The binder, a nanobody, covers a patch of a DUF7661 domain-containing protein from Nitrospirota that comprises one face of a helical region, the loop preceding it and a nearby strand residue. The effects reported here come from a structural model and, though plausible, have not been verified by measurement.

Target sequence: MSDLKAESLSFDVFGRMMQAKRIDGRWQLFLVGAEGKKRPVPDVSVPPHLSAEELLTFLDDLYHEFASPSHPSVRRC

Starting binder, numbered sequentially along the chain rather than by an antibody scheme: QVQLVESGGGLVQAGGSLRLSCAASGFDSSRLYRYWYRQAPGKEREWVAAISPDGGRTEYADSVKGRFTISRDNAKNTVYLQMNSLKPEDTAVYYCYVPKGGQYWGQGTQVTVSA

In silico complex, binder last:
Amino acid sequence: MSDLKAESLSFDVFGRMMQAKRIDGRWQLFLVGAEGKKRPVPDVSVPPHLSAEELLTFLDDLYHEFASPSHPSVRRC
Amino acid sequence: QVQLVESGGGLVQAGGSLRLSCAASGFDSSRLYRYWYRQAPGKEREWVAAISPDGGRTEYADSVKGRFTISRDNAKNTVYLQMNSLKPEDTAVYYCYVPKGGQYWGQGTQVTVSA
């Protein structure tokens, strides 16, 4: 059984590492630096009920201008 | 230029219904999720509903489930919010939202529900 209460998901967002954490019933996004240091992304309105697959699609739509031949889509890590 | 224009807001008595529309222009929204948010006075903007590109998947905030229905007409580049059994707590400015290379918001439409 998956543990949804401590849900934390990682994504490769067109070459940038991001993490989504469930905090107070909401998704909070973080950029993850080379040393694993997390920086919050505070100005993104993420619907709270998104599943992992819906989050992937949401991030792909939101940041699609960064798509490139070497990074054509958002991927889960 | 990307534009989202909401319409259909107004004053309605509790128990009544309203249908909101959000027309998108300057881009084709047919491959994007569409979202409704709302903001009541003195409160943070909150998510209300979402609909998948083909309309086959919808999600709602718990506070509106069973009362609100999101739908879309891709030929008109428009998303709708049918609001039934309205309560004074539903009073807010309603915004449509699209994540497309950034965050795009409409100007909002006021919905006021009187007791």

At the outset, binder Y35, Y37, W47 and W105 rest on the target loop between S45 and H49, and binder E44 forms a salt bridge with target R26. In CDR3, P99 lies against target F58, D61 and L62, G101 and G102 hydrogen bond to the helix backbone, and Q103 bonds to the loop backbone. Each candidate is built on, and compared with, the best design so far, called the parent sequence.

P99N with K100Q in CDR3 is predicted to weaken binding to the target. K100 only grazes target D61 and L62, whereas P99 sits against both and against F58. The candidate cannot be placed reliably, so its contacts are unknown. A polar asparagine may suit this largely nonpolar patch poorly, but the edits are not tested separately.

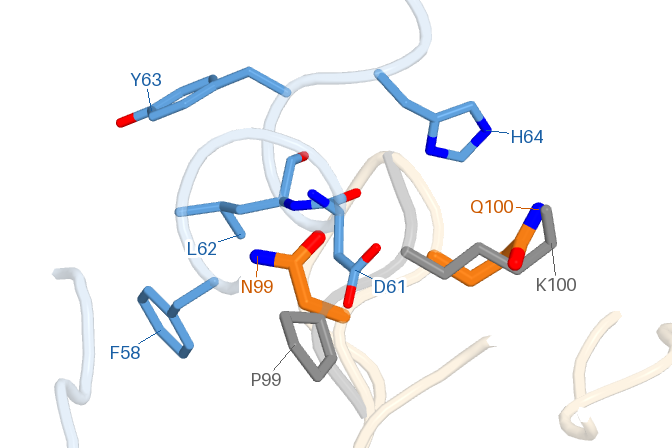
P99N and K100Q, laid onto the parent pose near target F58, D61 and L62, with old side chains gray, new ones orange and target residues blue. Only one of the repeated predictions is pictured each time, with dashes for its possible hydrogen bonds; the text counts only contacts that most of the models share.

The predicted affinity of the P99V candidate, set against the parent sequence, comes out far ahead. Valine meets the same target residues as proline: F58, D61 and L62. Elsewhere, binder Y97 gains packing and a backbone hydrogen bond with target S45, and binder E59 is no longer close to the like charge of target E54, although binder L32 and Y33 lose their packing on the helix. Valine probably keeps a compact nonpolar fit while freeing the backbone from the proline ring. P99V is carried forward.

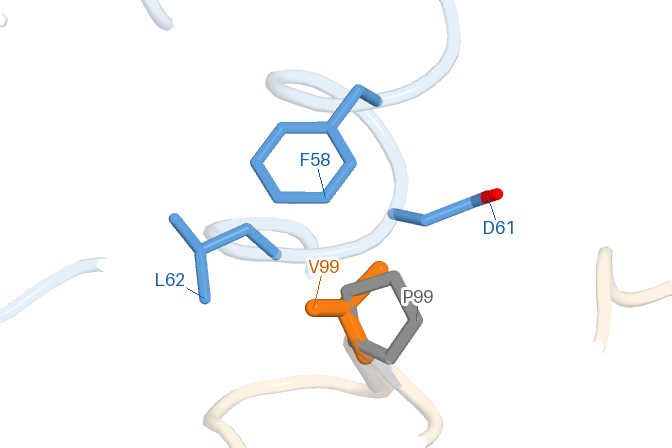
P99V beside target F58, D61 and L62.

What L32Y with G101F produces in the model is much weaker binding. Position 32, in CDR1, only brushes target D61 with either side chain. F101 keeps the backbone bond to target D61, but packs against H64 where glycine hydrogen bonds to it. That exchange may be unfavorable, though L32Y could share the cost.

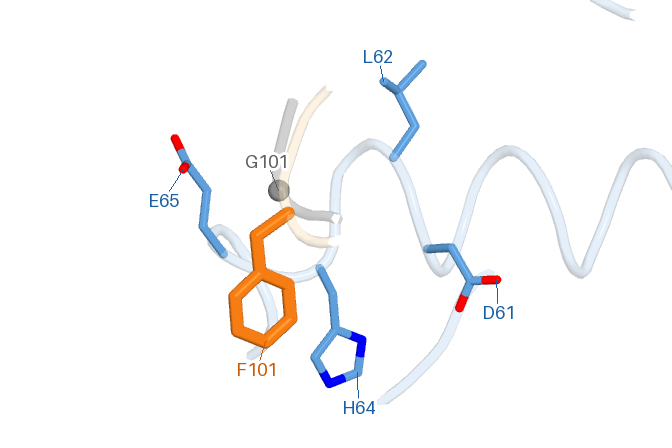
G101F near target D61, L62, H64 and E65.

G101K is expected to weaken binding. Lysine likewise keeps the bond to target D61 and replaces the hydrogen bond to H64 with packing, while binder V99 loses its contact with D61. No salt bridge appears despite the acidic residues nearby. This single edit suggests that a side chain here disturbs the close approach of CDR3 to the helix.

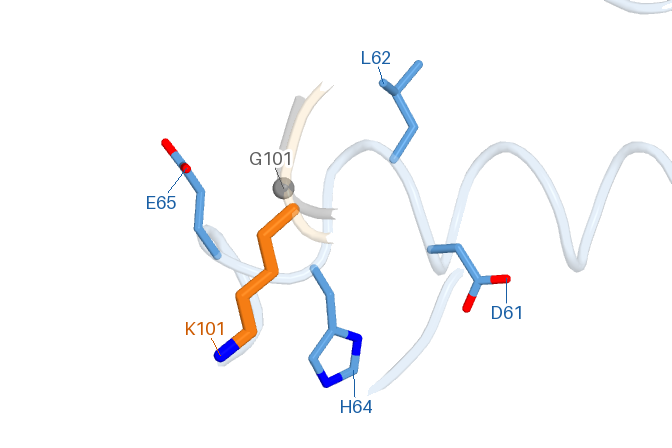
G101K near target D61, H64 and E65.

The computed affinity of the Y35Q candidate falls far behind that of the parent sequence. Y35, in CDR1, packs against target P47, and with glutamine the model finds no dependable binding arrangement. Aromatic rings pair well with proline, and a flexible amide probably cannot supply the same broad surface.

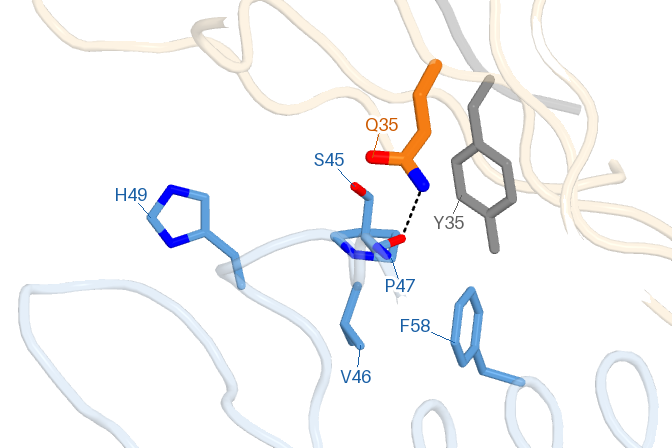
Y35Q near target S45, P47 and F58.

Y33P with A50Y produces weaker predicted binding. Position 33 stays marginal, grazing target D61 instead of E54. In CDR2, Y50 packs against target H49, which alanine hardly reaches, but binder V99 loses its contact with D61. The added ring may shift the binder, or proline may distort CDR1.

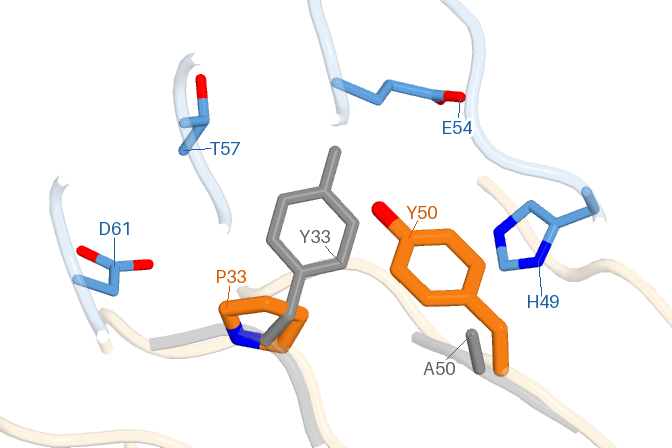
A50Y and Y33P with target H49, E54, T57 and D61.

K100Y with G102A is predicted to strengthen binding. K100 makes only glancing contact with target D61 and H64, whereas Y100 packs against H64, and A102 preserves the backbone bond to target L62. The new aromatic contact is a plausible source of the gain, although neither edit is isolated. Both enter the parent sequence.

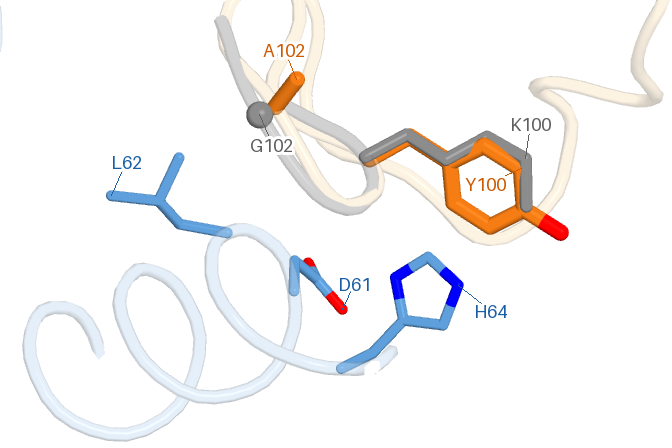
K100Y and G102A beside target D61, L62 and H64.

Set against this new parent sequence, the Y100M and Q103E candidate comes out far behind in predicted affinity. In the parent, Y100 rests on target H64, and Q103 packs on target V44 and hydrogen bonds to the backbone of D43 and S45. The candidate has no reliable placement. Glutamate lacks the amide hydrogen bond donor and would bring negative charge near target D43, a likely liability, though losing the ring at 100 may also matter.

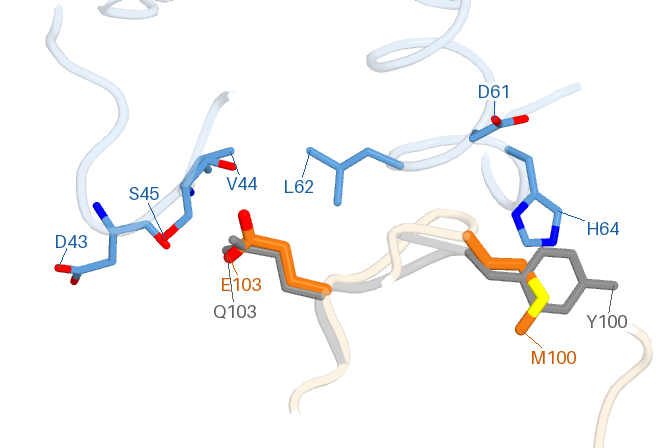
Q103E and Y100M, laid onto the parent pose, with target D43, V44, S45 and H64.

What Y100H with G101S produces is weaker modelled binding. H100 gives up the packing on target H64 and only skims D61. S101 retains the backbone bond to target D61, but both it and binder A102 lose their bonds to L62. Even a small side chain at 101 may therefore unsettle the backbone pairing, though Y100H could contribute.

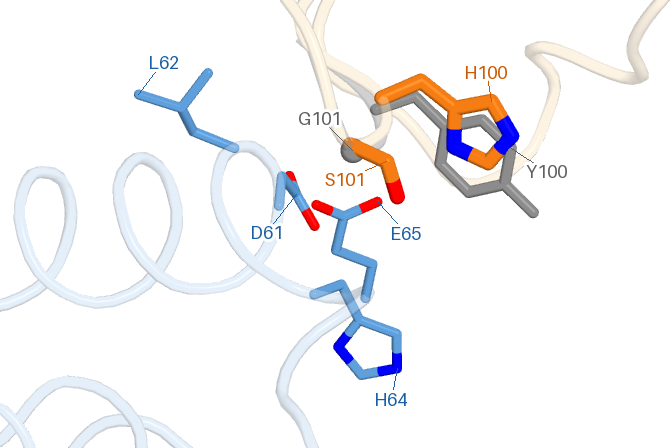
G101S and Y100H near target D61, L62 and H64.

Y100H with G101Y is predicted to weaken binding greatly. H100 again only skims target D61, and the same bonds to L62 disappear, while Y101 keeps the bond to D61 and packs against H64. This candidate differs from the preceding one only at 101, so the larger loss suggests that bulk is costly there even when it adds a contact.

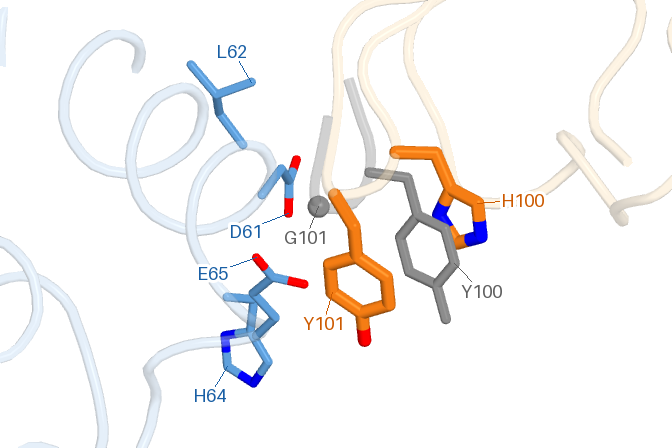
G101Y and Y100H near target D61, L62 and H64.

The expected affinity of the L32D and Y35T candidate comes out far behind, and the model cannot settle on a bound arrangement. L32 has only slight contact with target D61, but aspartate could repel it. Threonine removes the ring that rests on target P47, which, given the Y35Q result, may be enough to explain the loss.

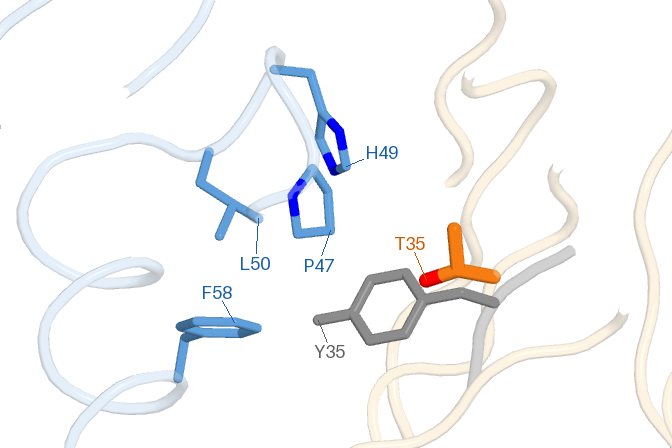
Y35T near target P47, H49 and F58.

V99L with G101H produces much weaker binding in the model. In the parent sequence, V99 fits against target F58, D61 and L62, and G101 bonds to the backbone of the latter two. The candidate's position on the target is uncertain. Leucine may be too long for the site, but histidine also adds bulk at 101, so the cause remains open.

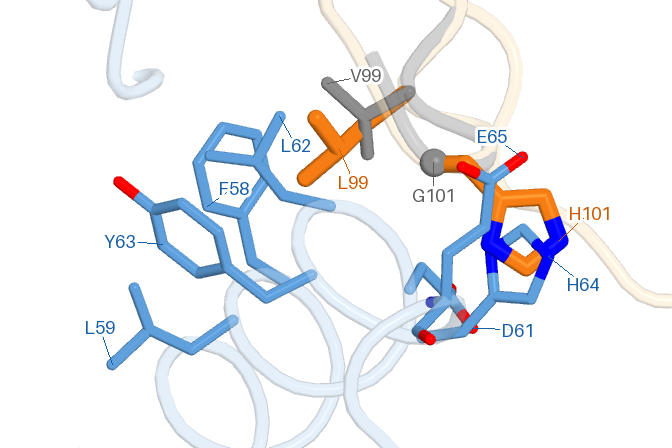
V99L and G101H, laid onto the parent pose, with target F58, D61, L62 and H64.

E59R in CDR2 is predicted to leave binding about as it is. Binder E59 packs against target H49, whereas arginine forms a salt bridge with target E54, and binder A102 loses its backbone bond to target L62. The charge pairing may be offset by these losses, or be worth little if exposed to water. The edit is not kept.

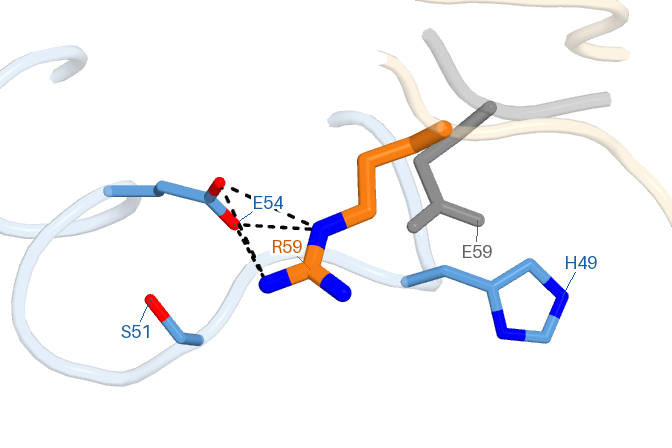
E59R near target H49, S51 and E54.

The L32A and G101P candidate trails the parent sequence by a wide margin in computed affinity. A32 loses even the light touch on target D61. P101, which has no backbone NH to donate, forfeits the bonds to target D61 and L62 and only grazes the helix. Binder Y100 gains packing on D61, but V99 loses it, A102 loses its bond to L62, and Q103 leaves target V44. Disruption of the CDR3 backbone by proline is the likelier cause.

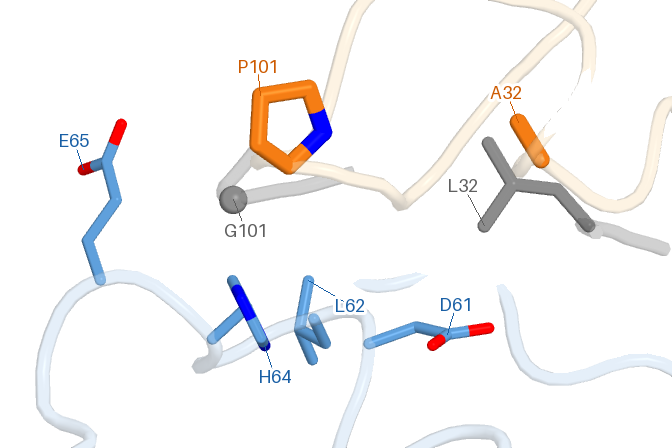
G101P and L32A with target D61, L62, H64 and E65.

What Y33W with G101R produces is much weaker predicted binding. Y33 packs on target T57 in this parent sequence, whereas tryptophan only brushes H49. R101 keeps the bond to target D61 and packs on H64, but binder Y100 loses H64, and the backbone bonds from 101 and 102 to L62 disappear. Arginine appears to displace a useful neighbor, though Y33W may add to the damage.

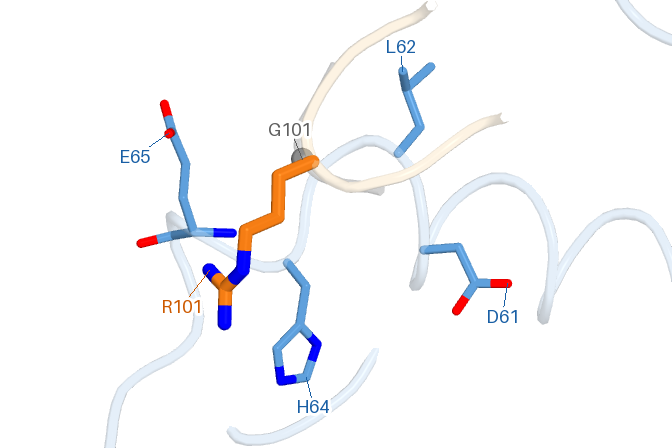
G101R near target D61, L62, H64 and E65.

Y33S with A102G is predicted to strengthen binding. S33 gives up the packing on target T57 and makes no consistent contact, while the restored G102 keeps the backbone bond to target L62. Binder Y100 also loses its packing on H64. These contacts do not explain the gain, which cannot be assigned to either edit. Both are kept.

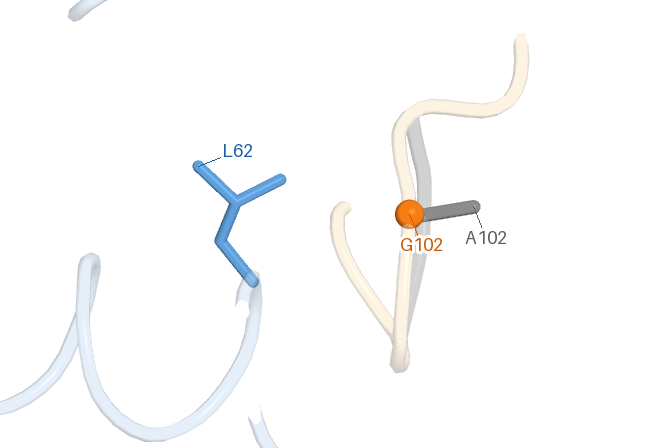
A102G beside target L62.

This candidate is the best overall. It differs from the start by Y33S, P99V and K100Y, has a confidently modelled interface, and is predicted to bind far more strongly.

Final binder: QVQLVESGGGLVQAGGSLRLSCAASGFDSSRLSRYWYRQAPGKEREWVAAISPDGGRTEYADSVKGRFTISRDNAKNTVYLQMNSLKPEDTAVYYCYVVYGGQYWGQGTQVTVSA

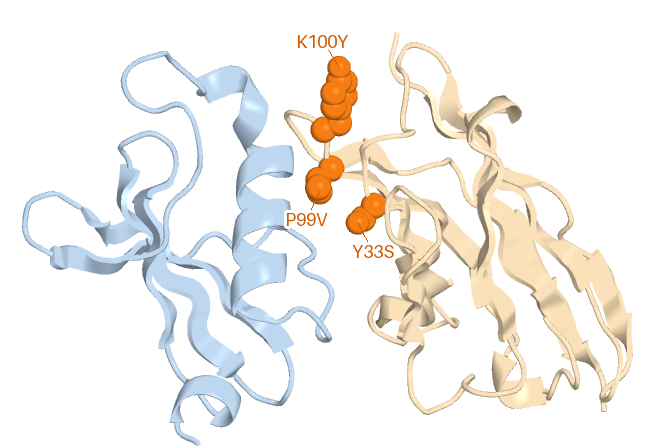
The final complex, with the target pale blue, the binder pale orange and side chains that differ from the start as orange spheres.

Against the target helix, the predictions favor a compact nonpolar side chain at binder position 99, where valine meets F58, D61 and L62 and gives the clearest gain. They favor glycine at 101, which pairs with the helix backbone together with a small residue at 102. Tyrosine at 100 accompanies a gain, although its contact with target H64 does not persist, and position 33 needs no large side chain.

Along the target loop, the favored design keeps an aromatic ring at 35 against P47 and a neutral amide at 103 for the backbone of D43 and S45. Binder Y37, Y97 and W105 surround target S45, and binder W47 covers P48 and H49. Salt bridges from binder E44 to target R26 and binder R57 to target E54 complete the interface, though these supporting positions are not varied.

The predictions argue against replacing G101, especially with a bulky residue, and against smaller polar residues at 35. On less direct evidence, they also disfavor a polar or longer side chain at 99 and negative charge at 103. Added packing or a new salt bridge brings no predicted benefit in candidates where CDR3 also loosens its hold on the helix.